# Mutational series of a nanobody against plastocyanin

The target was plastocyanin from Rhodobacterales.

Target sequence: MFTRRNLLKTALMLPALSFLRPSAAEAAEHKVRMQSMRFSPVTLTIKAGDSVVFENRGPMEHTATAKDKSWDTGNLRKGKSATITFPNKGTFKYDCRWHSAMQGTIIVE

Starting nanobody, numbered sequentially rather than by an antibody scheme: QLQLVESGGGLVQAGGSMRLSCAASRNTDGYRMGWHRQAPGKQRELVAKIGTGITVTADSVKGRFTISRDNTKNTVYLQMNSLKVEDTAVYYCAADKVSSDLDYWGQGTQVTVSS

Predicted structure:
Amino acid sequence: MFTRRNLLKTALMLPALSFLRPSAAEAAEHKVRMQSMRFSPVTLTIKAGDSVVFENRGPMEHTATAKDKSWDTGNLRKGKSATITFPNKGTFKYDCRWHSAMQGTIIVE
Amino acid sequence: QLQLVESGGGLVQAGGSMRLSCAASRNTDGYRMGWHRQAPGKQRELVAKIGTGITVTADSVKGRFTISRDNTKNTVYLQMNSLKVEDTAVYYCAADKVSSDLDYWGQGTQVTVSS
Repeated sequence: MFTRRNLLKTALMLPALSFLRPSAAEAAEHKVRMQSMRFSPVTLTIKAGDSVVFENRGPMEHTATAKDKSWDTGNLRKGKSATITFPNKGTFKYDCRWHSAMQGTIIVE
Repeated sequence: QLQLVESGGGLVQAGGSMRLSCAASRNTDGYRMGWHRQAPGKQRELVAKIGTGITVTADSVKGRFTISRDNTKNTVYLQMNSLKVEDTAVYYCAADKVSSDLDYWGQGTQVTVSS
């Protein structure tokens, strides 16, 4: 008798757990704009699995290039974009290959 | 020297799919592998690149093209879906090392998308 009530509470919890089970992780997409010789935002924190769109809104060609060389958008002319997907945690400092004063950081948690 | 050989190109109708392959002559550990393309009268552009898991994808092909690699076969793939006439180009496989500025290029494979 006492055990059956505990089982019923467990059974009722199963529907709630099913309803509350984490959905398939949906990767978020973030944007970094390249304009006025800057990355905006300069520091961006994302979750593992997320992606970042680098968009050149200025007239000069730019790259976003990791200082450890693990990733690079390639050269982006005015109006062009590239998306980088970060599967694993880490901190990635980066700059523009043409303009070393342009610096940014992607923090992947 | 690293040699790269592309395959899988050809003629396809708009909306169709195609898979390009690039076989490397030896182990590609420490290399970033990728695809560039050059349409007639245009500059060569990056399509997609993959390192140790981080991928780079040009916005013009995002959501339609997927890069992957099989390290057991020293091969990188480009799955191209929802192809458009604008995707018509010579596609080049490329590789570079994280610690080097040297690039290696394949001979290219023609992809032609007809309307």

All structures and binding outcomes came from computed predictions of the interface, and none was measured.

## Step 1: R32K

The R32K variant, altered in CDR1, was predicted to bind less tightly than the starting design, which remained the parent (the best design so far). The binder's Arg32 had hydrogen-bonded to the backbone of target Lys69, whereas the lysine variant could not be placed reliably on the target. Lysine keeps the charge, so the reach or hydrogen-bonding geometry of arginine's guanidinium group probably mattered.

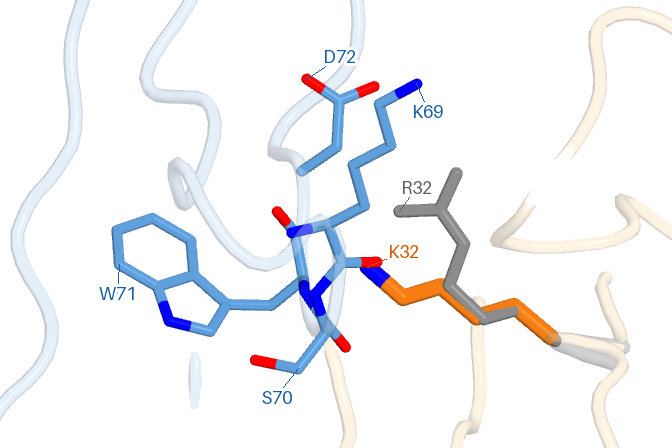
R32K overlaid on the parent's pose, with the old side chain gray, the new one orange, and target Lys69, Ser70, Trp71 and Asp72 blue. Throughout, dashed lines are the polar contacts of just the one model drawn; the description keeps to bonds found in a majority of the models.

## Step 2: G53W

G53W, in CDR2, weakened the predicted affinity and was dropped. Gly53 had only grazed target Thr85 and Pro87, and with tryptophan no dependable model of the complex emerged. The loop may need glycine's small size or backbone freedom here.

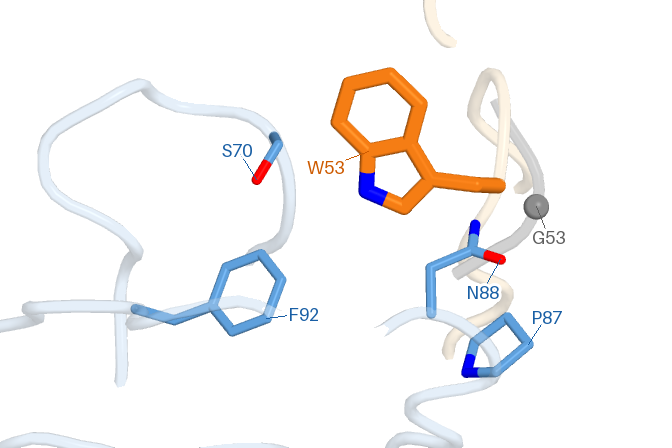
G53W beside target Ser70, Pro87, Asn88 and Phe92.

## Step 3: R32Y

With R32Y, the computed affinity fell, and the parent kept Arg32. The variant's binding mode was uncertain, but a neutral, rigid phenol ring seemed a poor substitute for the flexible cation that had reached the backbone of target Lys69.

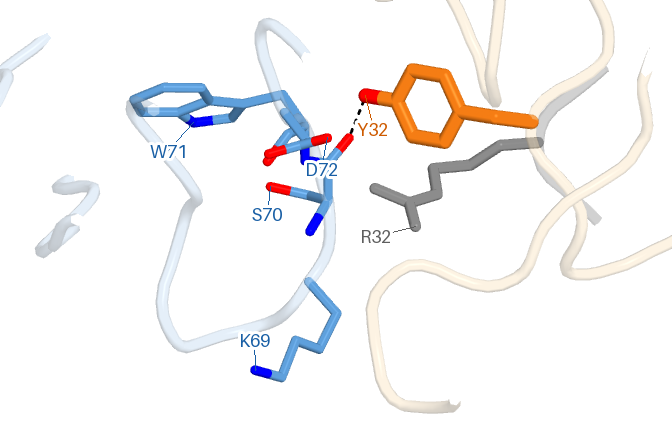
R32Y beside target Lys69, Ser70, Trp71 and Asp72.

## Step 4: G51F

Set against the parent, the CDR2 variant G51F was predicted to be a far stronger binder, and it became the new parent. Gly51 had made no consistent contact, while Phe51 rested against target Ser70. The ring probably covered target surface that glycine had left exposed. The gain came despite the loss of packing between binder Val56 and target Thr73, and of the hydrogen bond from binder Lys62 to target Thr83.

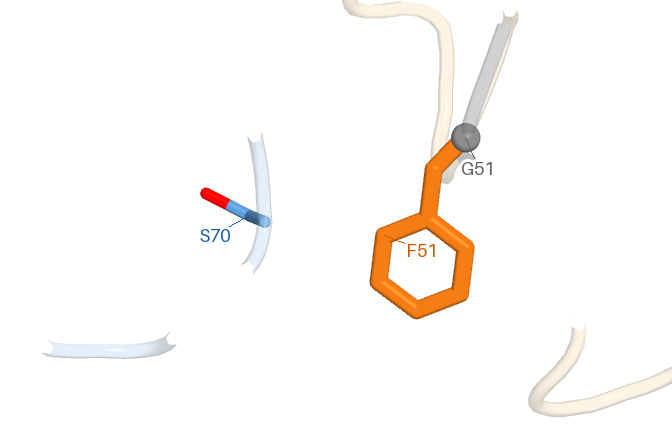
G51F beside target Ser70.

## Step 5: G53N

According to the prediction, G53N made binding much weaker, so it was not kept. Asn53 lay against target Pro87, which glycine had only brushed, and binder Asp59 gained a backbone hydrogen bond to target Ser81. These added contacts did not explain the decline. Since both tryptophan and asparagine fared worse, the loop may favor a conformation best reached by glycine.

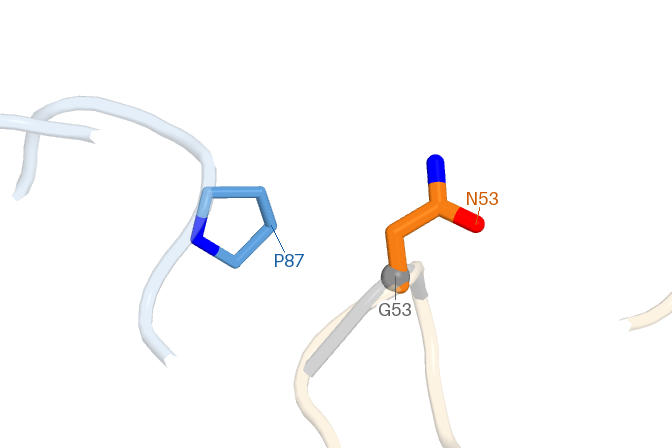
G53N beside target Pro87.

## Step 6: T52R

Given T52R, in CDR2, modelled binding stayed level, and the parent was retained. Arg52, like threonine, only skimmed target Pro87 and Asn88, so the added length and charge apparently found no partner.

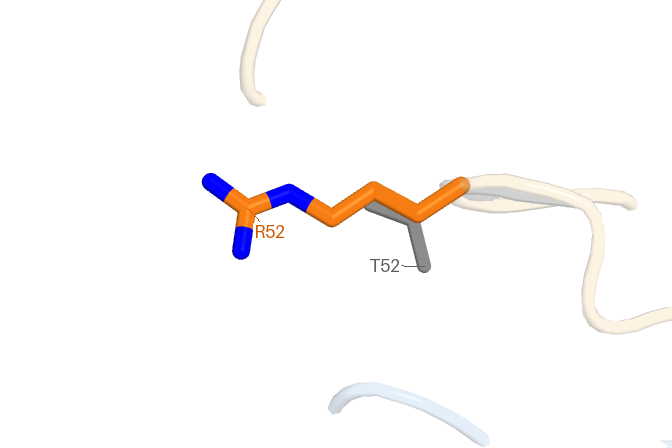
T52R, with no target residue close enough to draw.

## Step 7: A58T

The A58T variant was predicted to bind about as tightly as the parent and was not carried forward. Neither residue at this CDR2 position engaged the target steadily, which probably left the extra hydroxyl and methyl groups with little to do.

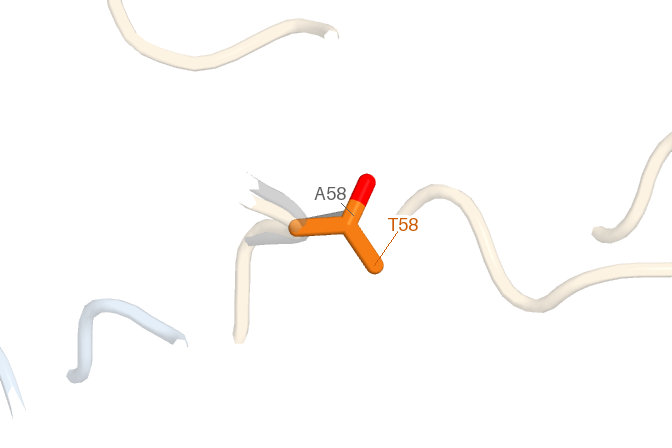
A58T, with no target residue within drawing range.

## Step 8: I54F

I54F, in CDR2, greatly weakened the computed affinity and was rejected. Ile54 had nestled against the target's aromatic Trp71 and Phe92. Phe54 kept those contacts and also reached target Ser70, Phe86 and Pro87, while hydrogen bonds appeared from binder Gln43 to target Arg77 and between the backbones of binder Asp59 and target Ser81. The broader contact did not account for the result, although a rigid ring may fit this hydrophobic patch less comfortably than isoleucine.

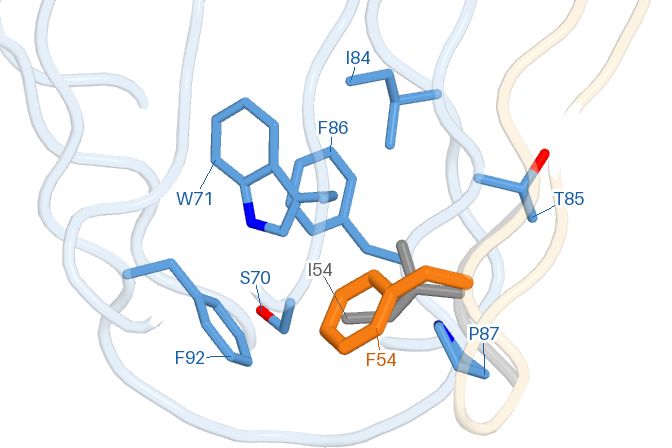
I54F among target residues including Ser70, Trp71, Phe86, Pro87 and Phe92.

## Step 9: F51N

With F51N, the predicted affinity fell sharply, and Phe51 stayed. The ring's packing against target Ser70 gave way to a hydrogen bond from Asn51 to that residue's backbone. Such a bond must compete with water, and it apparently could not replace the burial of a broad nonpolar surface.

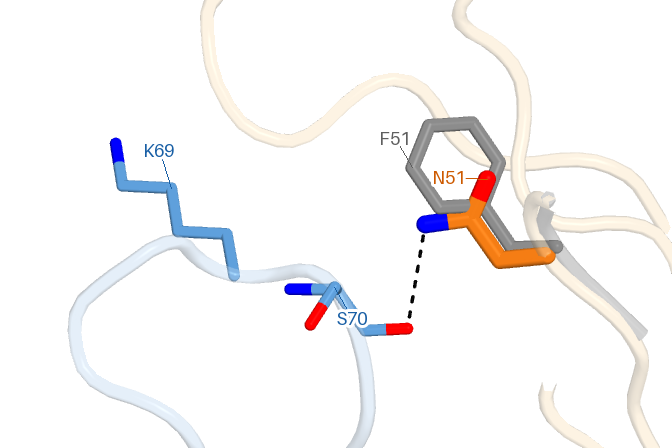
F51N beside target Lys69 and Ser70.

## Step 10: K49A

Compared with the parent, the CDR2 variant K49A was a stronger predicted binder, and the mutation joined G51F in the new parent. Neither Lys49 nor Ala49 held a lasting contact with the target, so the contacts offered no explanation. Removing a long, charged side chain may have relieved crowding near the interface.

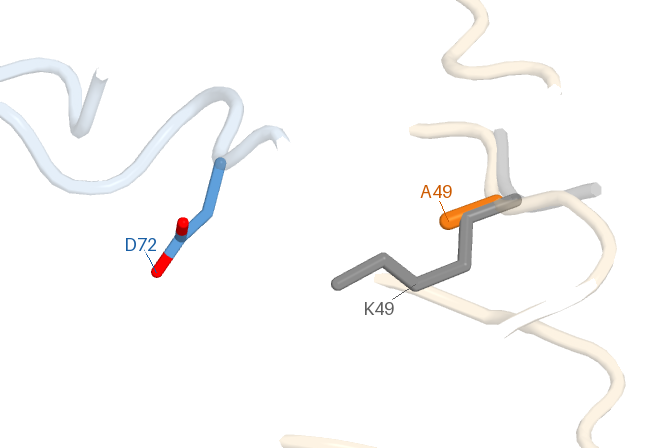
K49A near target Asp72.

## Step 11: S100A

In the model, the CDR3 mutation S100A made binding essentially no different, and the parent stood. Ser100 had lightly touched target Lys69, whereas alanine made no regular contact, suggesting that the touch contributed little.

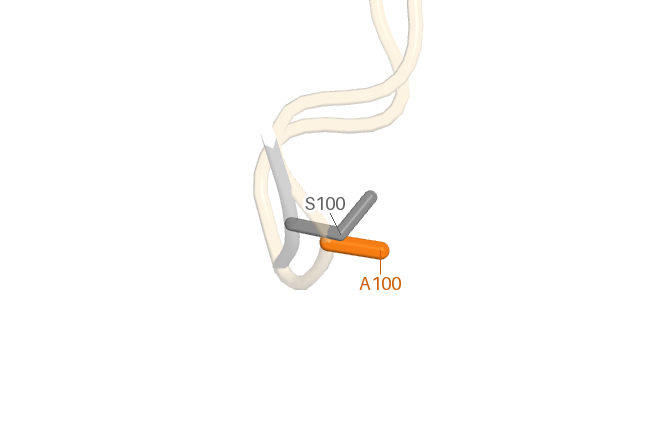
S100A, with no target residue near enough to show.

## Step 12: I54N

Predicted binding dropped steeply with I54N, which was discarded. Isoleucine's packing against target Trp71 and Phe92 was reduced to glancing contact with those residues and with Ser70, Thr85, Phe86 and Pro87. A polar amide probably suited this largely nonpolar patch poorly. Together with I54F, the result suggested that the position needed both hydrophobicity and a particular shape.

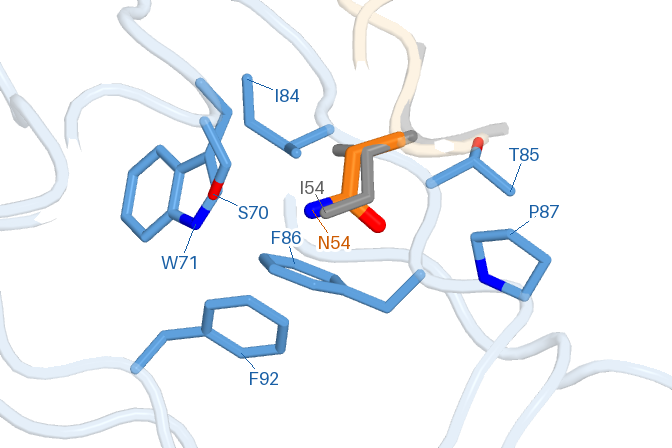
I54N among target residues including Trp71, Thr85, Phe86, Pro87 and Phe92.

## Step 13: T52V

The T52V variant was computed to bind about as tightly as the parent, which kept Thr52. Valine exchanges threonine's hydroxyl for a methyl group, and it made the same marginal contact with target Pro87 and Asn88. Polar, charged and nonpolar residues had thus performed alike here.

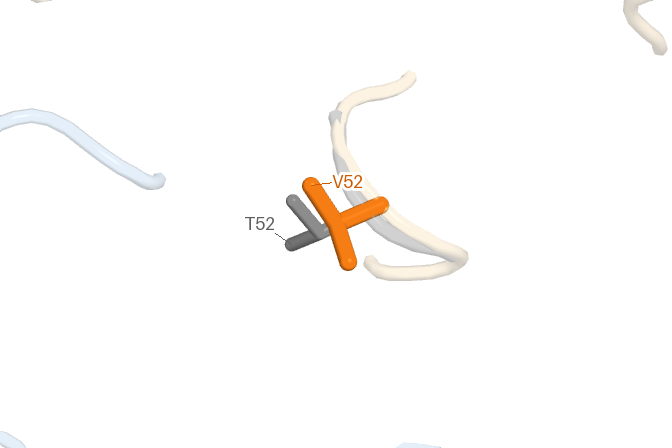
T52V, with no target residue close enough to draw.

## Step 14: F51W

F51W greatly weakened the modelled affinity and was not adopted. Trp51 leaned on target Ser70 as phenylalanine had, so the contact alone did not distinguish them. The larger indole may have been harder to accommodate. With glycine and asparagine also far behind, the site appeared to prefer a nonpolar ring of moderate size.

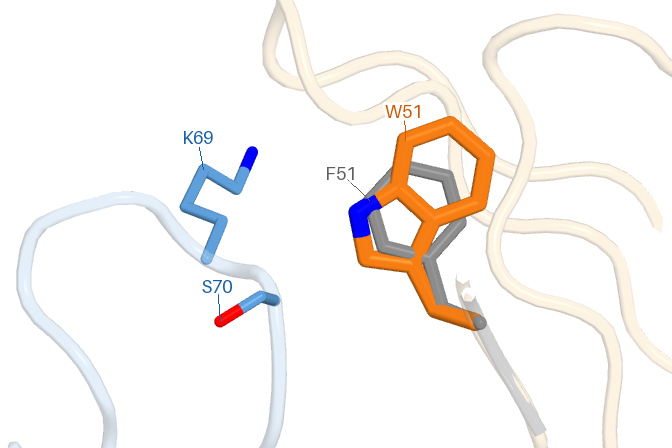
F51W beside target Lys69 and Ser70.

## Step 15: D96E

With D96E, in CDR3, the predicted affinity rose, and the parent now carried K49A+G51F+D96E. Neither aspartate nor glutamate contacted the target consistently, but binder Ile54 gained packing against target Phe86. Because the mutation preserved the charge and added only a methylene group, an indirect effect on loop shape or on the seating of the binder was plausible.

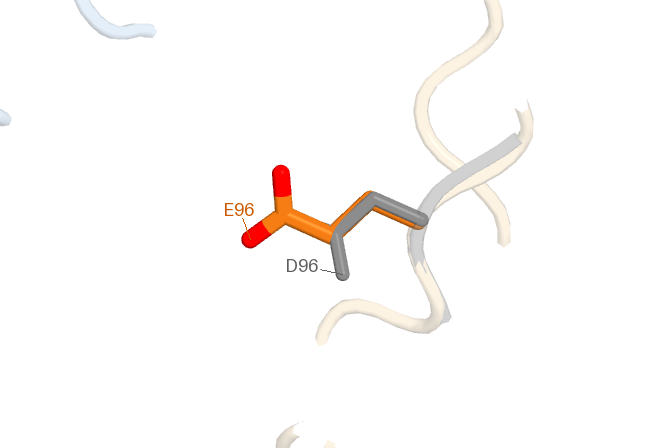
D96E, with no target residue within drawing range.

## Step 16: R32Y

Set against the updated parent, R32Y was predicted to be a far weaker binder and was again dropped. Arg32 had still been hydrogen-bonded to the backbone of target Lys69, and tyrosine once more left the complex without a reliable arrangement. The mutations adopted since step 3 had apparently not eased the dependence on arginine.

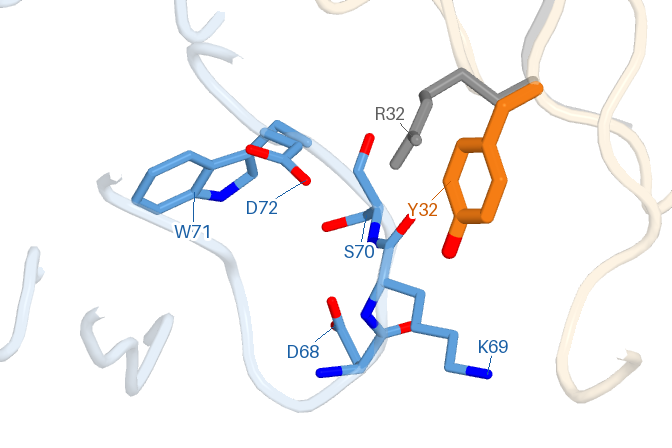
R32Y overlaid on the parent's pose, beside target Asp68, Lys69, Ser70, Trp71 and Asp72.

## Step 17: S100G

On this prediction, S100G made no appreciable difference to binding, and Ser100 was kept. Serine had no stable contact in this parent, while Gly100 brushed target Lys69 and binder Ile54 lost its packing against target Phe86. The serine side chain therefore seemed dispensable, and the Phe86 contact was unlikely to be the whole explanation for the effect of D96E.

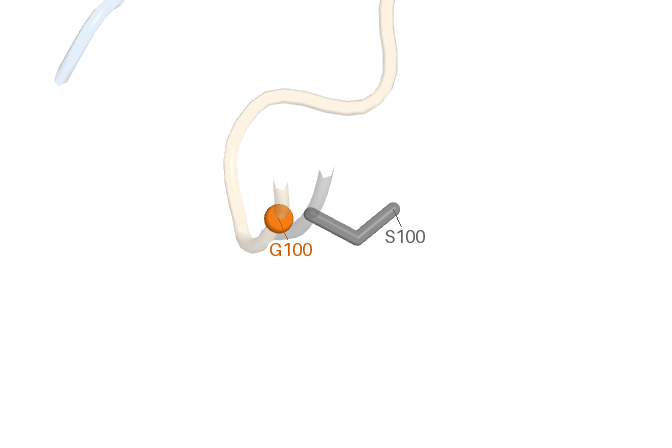
S100G, with no target residue near enough to show.

## Step 18: R32W

Given R32W, computed binding dropped sharply, and the parent was unchanged. Tryptophan removed the guanidinium group that had bonded to the backbone of target Lys69, and the variant could not be positioned with confidence. Neither lysine's charge nor aromatic bulk had replaced arginine, consistent with a need for its long, planar-tipped hydrogen-bond donor.

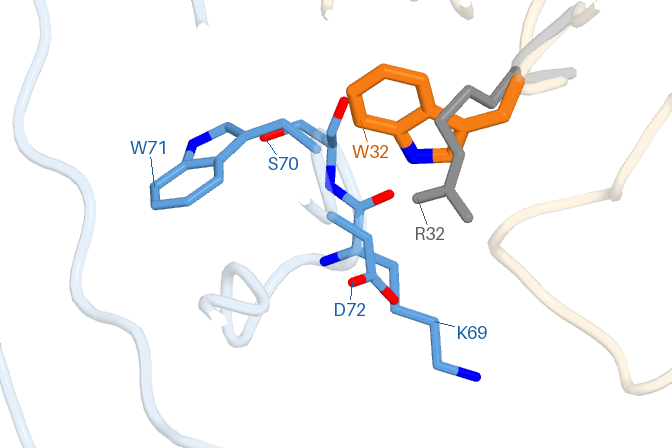
R32W overlaid on the parent's pose, beside target Lys69, Ser70, Trp71 and Asp72.

## Step 19: V56I

The CDR2 variant V56I was predicted to bind far less tightly than the parent and was set aside. Val56 had sat against target Asp72, Thr73 and Ile84, but Ile56 no longer engaged Thr73. Binder Ile54 also lost its contact with target Phe86, and binder Lys62 its hydrogen bond to target Thr83. The flanking binder residues Thr55 and Thr57 were bonded backbone to backbone with a target strand, so there may have been little room for even one more carbon.

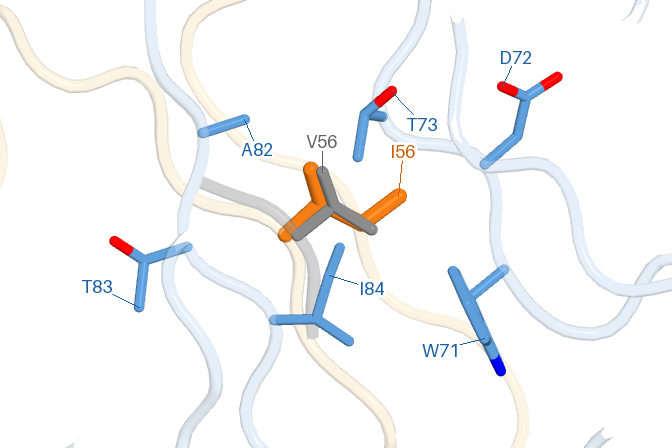
V56I among target residues including Trp71, Asp72, Thr73, Thr83 and Ile84.

## Final design: K49A+G51F+D96E

The best design was the parent established in step 15. It was predicted to bind far more strongly than the starting nanobody, and its interface was modelled with confidence.

Final sequence: QLQLVESGGGLVQAGGSMRLSCAASRNTDGYRMGWHRQAPGKQRELVAAIFTGITVTADSVKGRFTISRDNTKNTVYLQMNSLKVEDTAVYYCAAEKVSSDLDYWGQGTQVTVSS

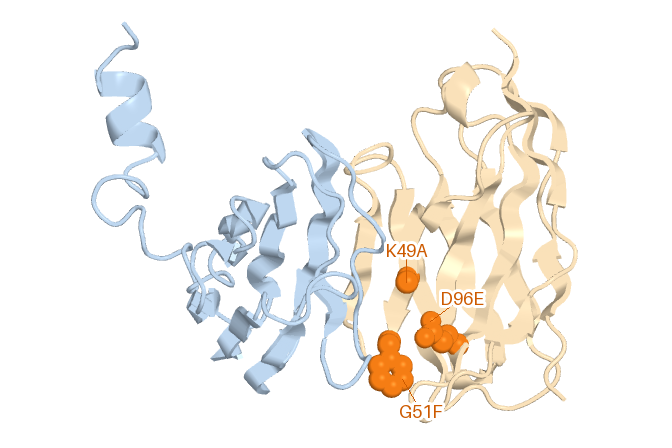
The final complex, with the target pale blue, the binder pale orange and the side chains of K49A+G51F+D96E as orange spheres.

## What the predictions favored

The predictions favored a binder that paired along a target strand. Binder Thr55, Thr57 and Asp59 formed backbone hydrogen bonds with target Thr85, Thr83 and Ser81, respectively. The framework residue Lys62 added a salt bridge to target Glu29 and a hydrogen bond to target Thr83, while Val98 in CDR3 lay against target Lys69. These binder positions were not varied, so their side-chain preferences remained untested.

Beside this pairing, the models favored closely sized hydrophobic side chains in CDR2: Phe51 against target Ser70, Ile54 against target Trp71, Phe86, Pro87 and Phe92, and Val56 against target Asp72, Thr73 and Ile84. They also favored arginine at binder position 32, reaching the backbone of target Lys69, and glycine at 53. Binder Ala49 and Glu96 helped without steady contact, whereas positions 52, 58 and 100 tolerated the mutations tried.

The changes to avoid, on these predictions, were larger side chains at binder positions 51, 54 and 56, polar asparagine at 51 or 54, glycine at 51, and replacement of Arg32 or Gly53. Additional contacts did not by themselves signal stronger predicted binding, and the fit of each side chain appeared to matter more.